# Side-chain substitutions at a nanobody interface with a bacterial protein

## The target surface

The binder covers a surface of strands and adjoining loops, where small hydrophobic side chains lie among polar and charged ones. This surface belongs to a bacterial protein annotated as "twin-arginine translocation pathway signal". The binder is a 119-residue nanobody that meets it with both framework residues and its three variable loops, CDR1 to CDR3. All structures and binding outcomes described here are computed rather than measured.

Target sequence: MRTNETIRRFFLSRRKFLAASAQLALGLLLSSPLDALSTPTDPHMLSFVHTHTGEQLEITYIPGRYPQTAKSQLKTFLRDYRTGDTHVIDPALMEILSRIQRISGSNGVYEVISGYRSPSTNAYLQRRSPKVAKDSLHMQGMAIDIRLTDVRTKELRDIARQLRSGGVGYYAKSDFLHLDTGHFRCW

Starting nanobody: EVQLVESGGGVVQPGGSLRLSCAASGSTVSFISPAWYRQAPGKQRELVALILSTGATISADSVKGRFTISRVNAKDTVYLQMNSLRPEDTALYYCYMRGRRGGGTELYWGQGTLVTVSS

This is the structural model for those sequences.
């Protein structure tokens, strides 16, 4: 029953999203009262916990805006937890995560496994696993490894692939999804 | 087959306490990230408290400092200690567990236990 309820909420959320998108396109032509229904001005709360540090972060995301406070908080939160090194985080990552959470209908929390990786951390991981890329986008602040507490990682993968907003890597055994802001590709 | 069974719900006066428990039965699954969710009438289900894979806990802002999630690893039992209860805490409380089974991940939900806070 609850699994079916989650699936129904997912489909209903997608239908509402598609309907709003259609009204937005029409509203742009007429400056009508329908603009109020199609205006994407509501803040979207993104909640995070880091699986290695236990740190928590809650940010308010508004499409098209990326306040310096959120940038600073994300830079610190997504630092290389092994070395403490920080890096600028690509703001497109938050757009991807916001869209995935809206489409999935999740009321959960993103568990972050990995954000920025310093070159030394990436080299260390590469020696331990052939799956770690030498030129990983994690080293550029353009990638994040996550799961969502109330959504199956396989469902997150399917949603992310539909967005075509960057790379999507699915790791079933470790139960996480890699997302990046590079060219669209899947593994 | 895995079943999650909640217990400990009931009626309590404002300011009172309750302890919810959740036991998994028939389990061959390694549980990670157990949580409690709640759903008040007419509202969406919301996260109340969660244990991360690291063992650290988080709680929703609305219950922070009042509710504590804990677990007993040897028995796959998860608890929610609810102190200083308020009428707005009235809801159906669900146990949730994320578990690894074989090469994949499964999500498990209990049936819910009702908590009513009223004078």
């Amino acid at each position: 029953m609850r699994t079916n309820e989650t699936i129904r909420r997912f489909f209903l959320s997608r239908r509402k999203f598609l309907a709003a998108s259609a009204q937005l396109a029409l509203g742009l032509l007429l400056s009508s009262p329908l603009d109020a229904l199609s205006t994407p001005t509501d803040p979207h709360m993104l909640s995070f916990v880091h699986t290695h540090t236990g740190e928590q972060l809650e940010i308010t995301y508004i499409p098209g805006r990326y306040p310096q406070t959120a940038k600073s908080q994300l830079k610190t939160f997504l630092r290389d937890y092994r070395t403490g090194d920080t890096h600028v985080i690509d703001p497109a990552l938050m757009e991807i995560l916001s869209r995935i959470q809206r489409i999935s209908g999740s009321n959960g929390v993103y568990e972050v496994i990995s954000g920025y990786r310093s070159p030394s951390t990436n080299a260390y991981l590469q020696r331990r696993s052939p799956k770690v890329a030498k030129d990983s986008l994690h080293m550029q602040g353009m990638a994040i490894d996550i799961r969502l507490t109330d959504v199956r990682t396989k469902e997150l993968r399917d949603i992310a692939r539909q967005l075509r907003s960057g790379g999507v890597g699915y790791y079933a055994k470790s139960d996480f999804l890699h997302l990046d802001t590079g060219h669209f590709r899947c593994w | 087959e895995v079943q999650l069974v909640e217990s400990g719900g009931g009626v309590v006066q404002p300011g009172g306490s309750l302890r919810l428990s959740c036991a998994a039965s028939g389990s061959t699954v390694s549980f990670i990230s157990p949580a409690w969710y709640r759903q008040a009438p007419g509202k969406q289900r919301e996260l109340v408290a969660l244990i991360l894979s690291t063992g650290a806990t988080i709680s929703a802002d609305s219950v922070k400092g009042r509710f504590t999630i804990s677990r007993v690893n040897a028995k796959d039992t998860v608890y929610l200690q609810m102190n200083s209860l308020r009428p707005e805490d009235t809801a159906l409380y669900y146990c949730y567990m994320r578990g690894r089974r074989g090469g994949g991940t499964e999500l498990y939900w209990g049936q819910g236990t009702l908590v009513t806070v009223s004078s």

Numbering runs sequentially along each chain and follows no antibody scheme. Each variant is built on, and compared with, the parent sequence, meaning the best design up to that point. Substitutions are always in the binder.

## CDR3 and CDR2 contacts

Variant 1 carries Arg98→Ser in CDR3. The arginine forms a salt bridge with target Asp175, hydrogen-bonds to target Thr153 and the backbone of Leu148 and Val151, and lies against Arg147 despite their like charges. When the substitution is introduced, predicted binding is greatly weakened. No reliable binding mode emerges, probably because serine is too short and lacks the charge to sustain this network.

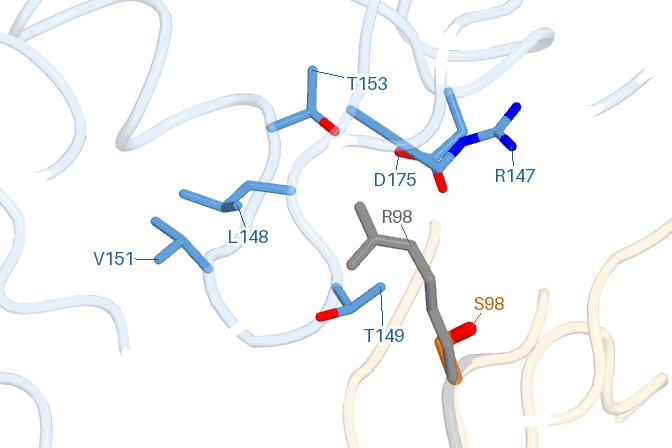
Arg98→Ser overlaid on the parent's pose near target Arg147, Thr153 and Asp175, with the old side chain gray, the new one orange and target residues blue. The close-ups each come from a single predicted structure, whose polar contacts are dashed; a bond that most other predictions lack is treated as absent in the text.

Variant 2 carries Ile58→Tyr in CDR2, where isoleucine rests on target Val49 and Gln56. Under this substitution, computed affinity moves upward. Tyrosine keeps these contacts and reaches target Val109, while binder Tyr37, Leu47 and Thr54 gain contacts of their own. The broad ring likely covers the partly hydrophobic strand surface more fully. This variant becomes the parent sequence.

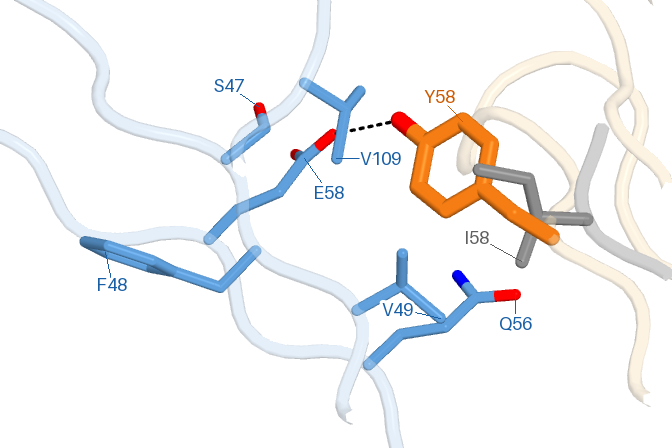
Ile58→Tyr beside target Val49, Gln56 and Val109.

Variant 3 combines Thr105→Tyr + Glu106→Asp in CDR3. The threonine only grazes target Arg152 and Asp175, and the glutamate forms a salt bridge with Arg152. As a result of the pair, predicted affinity increases. Tyr105 lies against target Asp175, and the shorter Asp106 preserves the bridge. Fuller packing or a less flexible ion pair could be responsible. Both substitutions are carried forward.

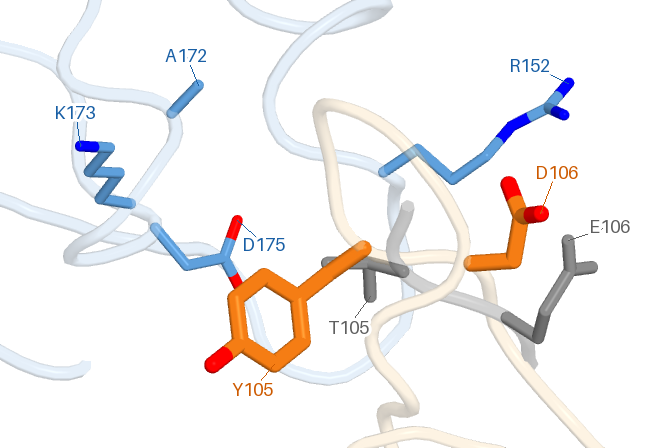
Thr105→Tyr + Glu106→Asp with target Arg152, Lys173 and Asp175.

In variant 4, the binder is altered by Tyr58→Ile + Arg100→Ser. Tyr58 covers target Val49, Gln56 and Val109, while Arg100, in CDR3, hydrogen-bonds to the backbone of target Ala172 and leans on Lys173. The modelled grip is loosened considerably. Isoleucine misses Val109, serine finds no stable partner, and binder Leu50, Leu52 and Thr54 lose packing. Variant 2 suggests that removing the tyrosine explains at least part of the decline.

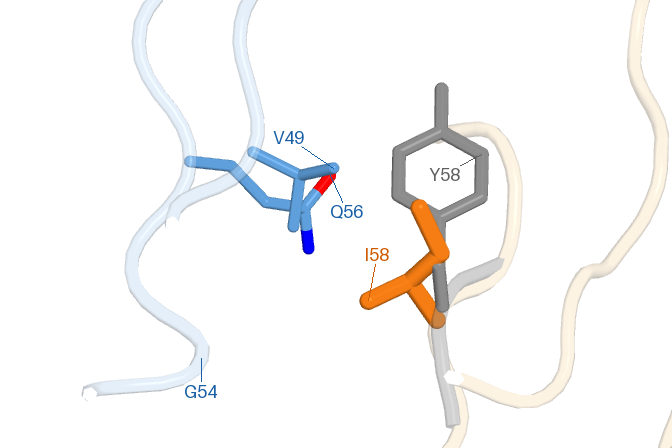
Tyr58→Ile near target Val49 and Gln56, with the parent overlaid on the new pose.

## The target's Glu111 patch and Gln56 edge

Variant 5 introduces Ser33→Leu + Leu50→Glu. Ser33, in CDR1, sits just within reach of target Glu111 and Arg147, and Leu50, in CDR2, rests against Glu111. The predicted association is strongly disfavored relative to the parent sequence, and the complex cannot be modelled with confidence. Glutamate may be repelled by target Glu111, and leucine may crowd position 33, but the two effects are not separated.

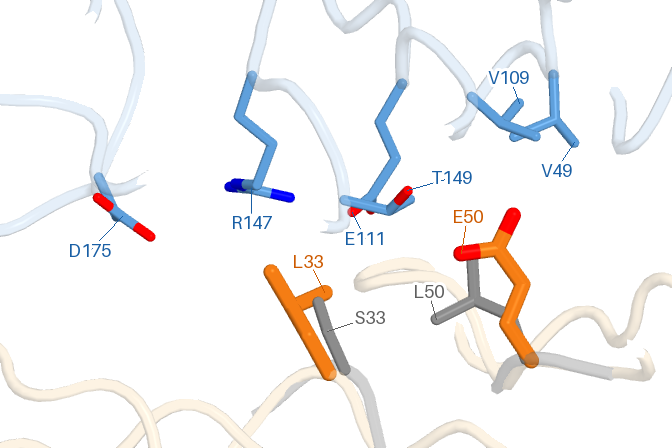
Ser33→Leu + Leu50→Glu overlaid on the parent's pose near target Glu111, Arg147 and Thr149.

Variant 6 pairs Ser59→Thr + Asp106→Pro. Ser59, in CDR2, makes a backbone hydrogen bond to target Gln56, and Asp106 pairs with target Arg152. This binder is expected to bind less avidly than its parent. Thr59 retains the backbone bond, whereas proline merely brushes Arg152. Binder Tyr105 gains a backbone partner in target Lys173, but binder Leu50 and Thr54 lose packing. The missing salt bridge is a plausible cause, as is proline's constraint on the loop.

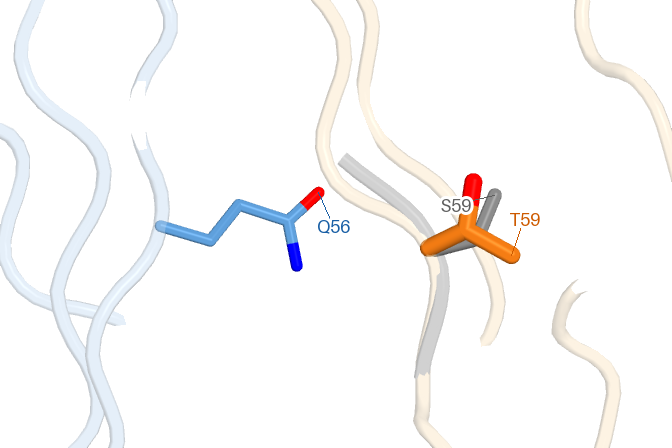
Ser59→Thr beside target Gln56, with the parent overlaid on the new pose.

## CDR3 along the target loops

Variant 7 carries Tyr96→Leu + Gly103→His, both in CDR3. Tyr96 hydrogen-bonds to the backbone of target Thr149, and Gly103 lies at the fringe of target Ala172. When these substitutions are introduced, predicted binding is improved. Leu96 settles against target Asp150, as does binder framework residue Trp109, while His103 only skims target Tyr170 and Ala172. The smaller leucine may allow a closer fit, although histidine could also contribute. Both enter the parent sequence.

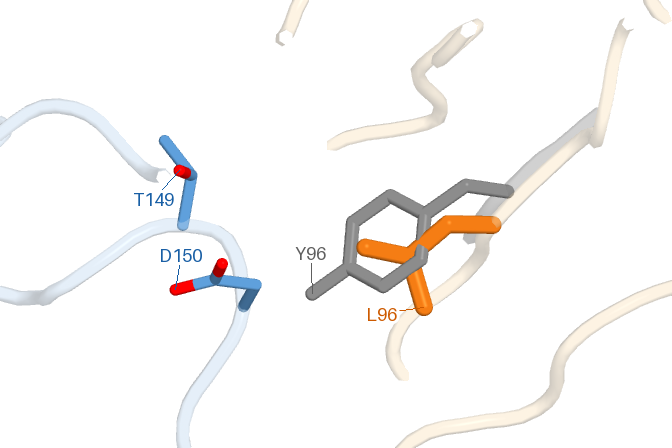
Tyr96→Leu beside target Thr149 and Asp150.

Variant 8 carries Arg100→Thr + Tyr105→Thr. Arg100 lies along target Lys173 and bonds to its backbone, and Tyr105 rests on target Asp175. Under this pair, computed affinity barely moves. Thr100 has no persistent contact, but Thr105 packs against and hydrogen-bonds to Asp175. The binder also shifts, adding a backbone hydrogen bond between its Arg45 and target Asn107. These gains may offset the loss, and the parent is retained.

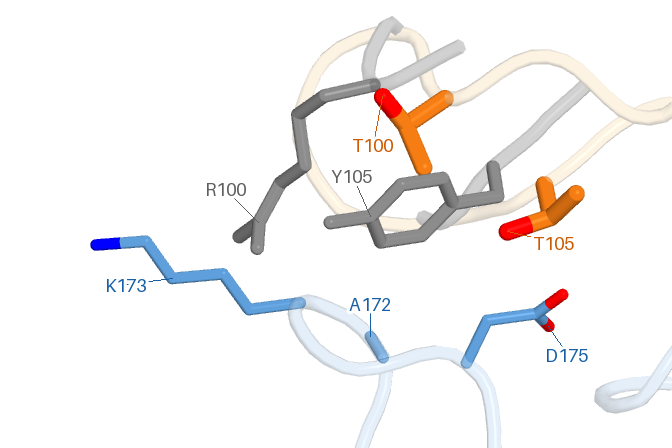
Arg100→Thr + Tyr105→Thr with target Ala172, Lys173 and Asp175.

Variant 9 combines Leu96→Tyr + Tyr105→Thr, replacing residues that lie against target Asp150 and Asp175, respectively. As a result, predicted affinity decreases sharply. In a shifted pose, Tyr96 returns to target Thr149, Thr105 again bonds to Asp175, and binder Trp109 leaves Asp150. Because Thr105 is tolerated in variant 8, position 96 is the likelier cause, with tyrosine perhaps obstructing the fit around Asp150.

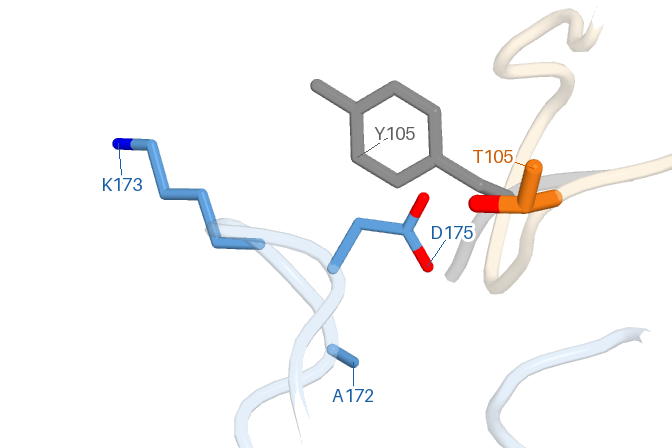
Tyr105→Thr with target Ala172, Lys173 and Asp175.

In variant 10, the binder is altered by Leu107→Asp alone. This CDR3 leucine lies across target Asp150, Val151 and Arg152. The predicted grip is loosened severely, and no dependable pose is obtained. Although target Arg152 offers an opposite charge, aspartate removes hydrophobic cover and brings a carboxylate close to Asp150. The site appears to need nonpolar packing more than another ion pair.

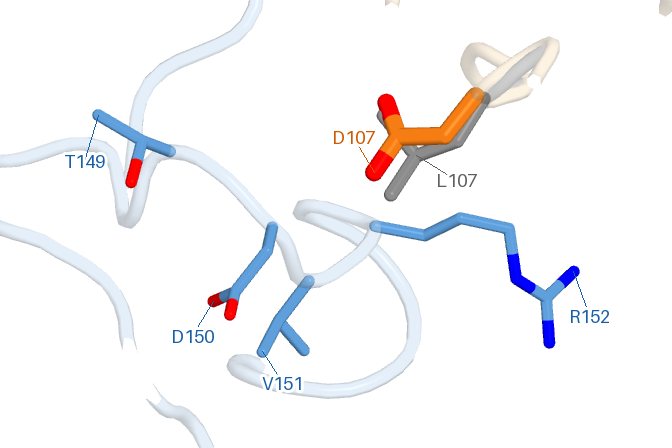
Leu107→Asp overlaid on the parent's pose near target Asp150, Val151 and Arg152.

## CDR1 and CDR3 around target Arg147 and Asp175

Variant 11 introduces Ser33→Glu + Leu50→Asn, replacing the serine near target Glu111 and Arg147 and the leucine that rests on Glu111. The computed association is heavily disfavored relative to the parent sequence. The binder adopts a different pose, in which Glu33 forms a salt bridge with target Arg147 but also approaches the like-charged Asp175. Asn50 makes no lasting contact. The new bridge apparently cannot compensate for the repulsion and lost packing.

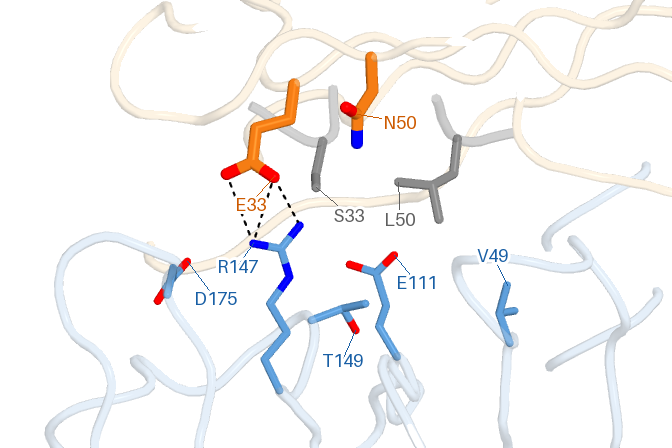
Ser33→Glu + Leu50→Asn with target Glu111, Arg147 and Asp175.

Variant 12 pairs Gly104→Asn + Tyr105→Arg in CDR3. The glycine lightly touches target Tyr170 and Ala172, and the tyrosine lies on target Asp175. This binder is predicted to bind less avidly than its parent. The pose shifts, Asn104 finds no steady partner, and Arg105 gains a salt bridge to Asp175 and a bond to the target Lys173 backbone. These seemingly favorable contacts do not explain the decline, but the loop may depend on glycine's flexibility.

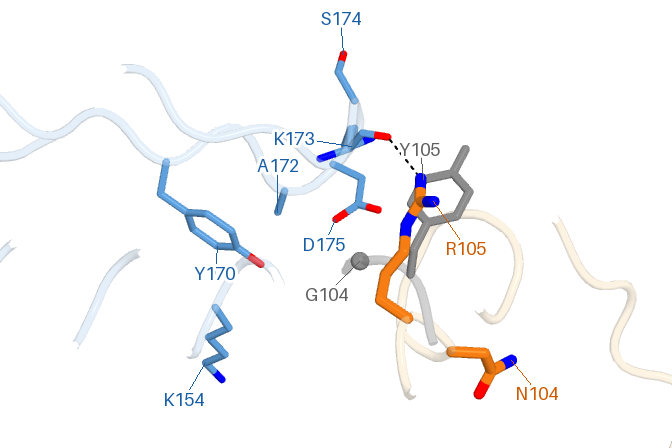
Gly104→Asn + Tyr105→Arg with target Tyr170, Ala172, Lys173 and Asp175.

Variant 13 carries Leu96→His + Arg98→Tyr. Leu96 rests on target Asp150, while Arg98 pairs with target Asp175 and bonds to Thr153 and the backbone of Leu148, Thr149 and Val151. When the pair is introduced, predicted binding is much weakened, with no credible docking. Tyrosine offers bulk but neither arginine's charge nor its array of hydrogen-bond donors. Histidine's share of the loss is unresolved.

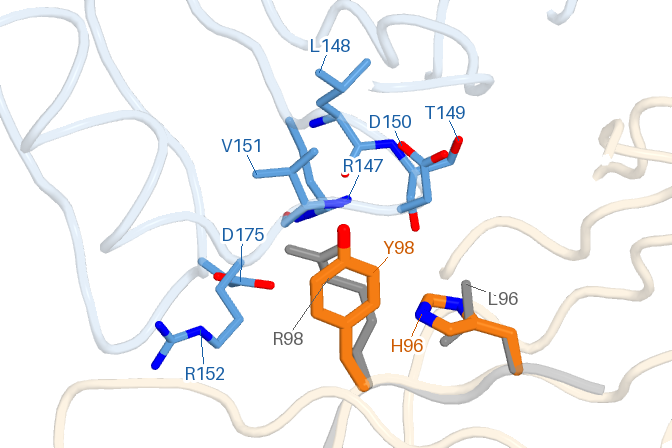
Leu96→His + Arg98→Tyr overlaid on the parent's pose near target Asp150, Val151 and Asp175.

Variant 14 carries Ser33→Ala + Arg98→Gly, removing a hydroxyl near target Glu111 and the whole side chain that links target Asp175 to the nearby loop. Under these substitutions, computed affinity moves steeply downward, and the binder's placement is uncertain. Given variant 1, losing arginine probably suffices, so little can be inferred about alanine.

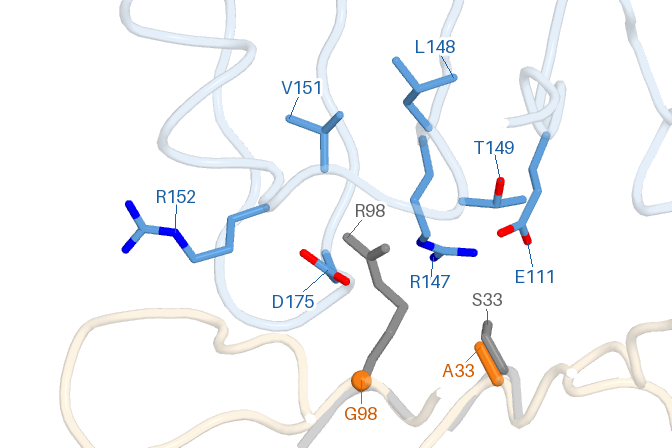
Ser33→Ala + Arg98→Gly overlaid on the parent's pose near target Glu111, Arg147 and Asp175.

Variant 15 carries only Ser33→Tyr, at a position making marginal contact with target Glu111 and Arg147. As a result, predicted affinity decreases markedly. The ring hardly engages Glu111, and the binder shifts so that its Leu50 and Leu96 lose their packing on target Glu111 and Asp150. A residue with little direct contact can still matter, here probably because it leaves room for other residues to seat.

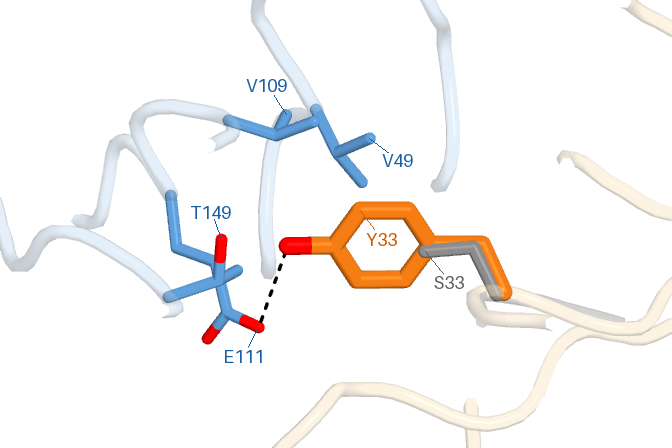
Ser33→Tyr near target Val49, Glu111 and Thr149, with the parent overlaid on the new pose.

In variant 16, the binder is altered by Ser33→Met + Arg98→Lys, at the serine bordering target Glu111 and the arginine paired with target Asp175. The modelled grip is loosened greatly, and no trustworthy arrangement is found. Lysine keeps the charge but lacks the flat guanidinium group that can bond in several directions. Methionine may also crowd position 33, so lysine cannot be blamed alone.

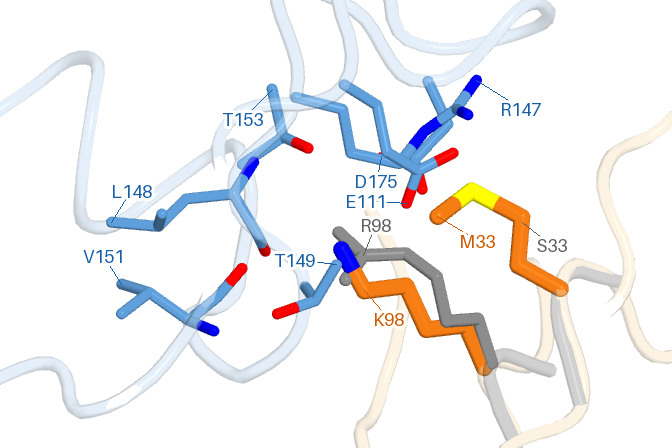
Ser33→Met + Arg98→Lys overlaid on the parent's pose near target Glu111, Thr153 and Asp175.

Variant 17 introduces Ile32→Arg + Arg100→Tyr. Ile32, in CDR1, grazes target Arg147 and Asp175, and Arg100 contacts target Lys173. The predicted association is about on par with the parent sequence, which is retained. In a shifted pose, Arg32 approaches the like-charged Arg147, while Tyr100 packs against Lys173 without the backbone bond. Together with variant 8, this suggests that arginine is not essential at position 100.

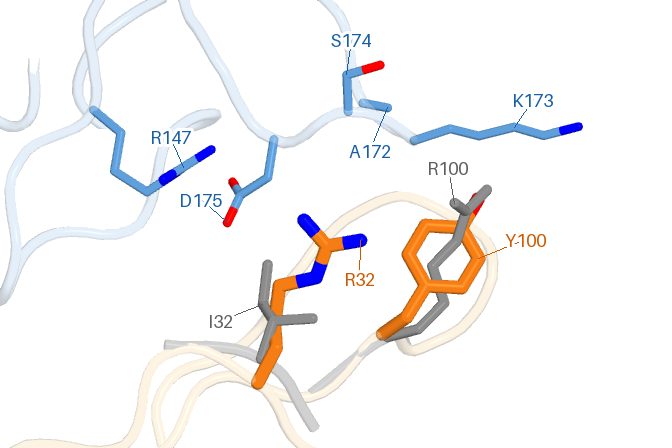
Ile32→Arg + Arg100→Tyr with target Arg147, Lys173 and Asp175.

## The complete interface

The best design overall is variant 7, which carries Ile58→Tyr + Tyr96→Leu + Gly103→His + Thr105→Tyr + Glu106→Asp. Its interface is modelled with confidence, and its predicted binding is far better than that of the starting nanobody.

Final nanobody: EVQLVESGGGVVQPGGSLRLSCAASGSTVSFISPAWYRQAPGKQRELVALILSTGATYSADSVKGRFTISRVNAKDTVYLQMNSLRPEDTALYYCLMRGRRGHGYDLYWGQGTLVTVSS

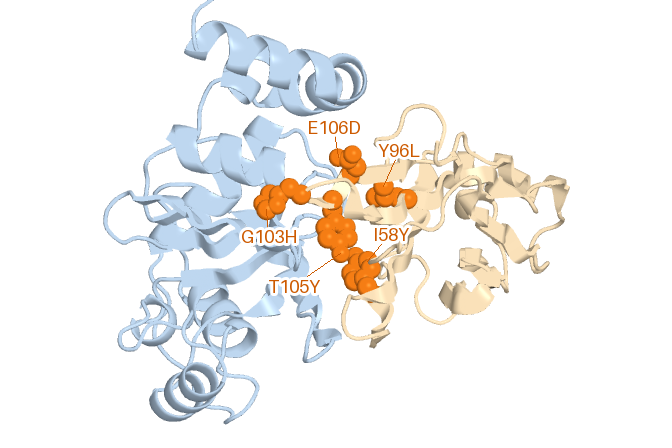
The final complex, with the target pale blue, the binder pale orange and side chains that differ from the start as orange spheres.

The predictions favor a binder anchored by Arg98, which joins target Asp175 and Thr153 to the backbone of the Leu148–Val151 segment. Hydrophobic packing surrounds this anchor, with Leu107 across target Asp150, Val151 and Arg152 and, less directly established, Leu96 beside Asp150. On the target's strands, they favor an aromatic ring at binder position 58 that reaches Val49 and Val109.

Evidence from paired substitutions also supports retaining binder Leu50 against target Glu111, an acidic residue at binder position 106 facing target Arg152, and perhaps binder Gly104. Binder positions 100 and 105 appear more permissive. The predictions disfavor replacing Arg98, placing an acid at position 107, or adding bulk at Ser33, and a new salt bridge is no assurance of better computed binding when it accompanies a displaced pose.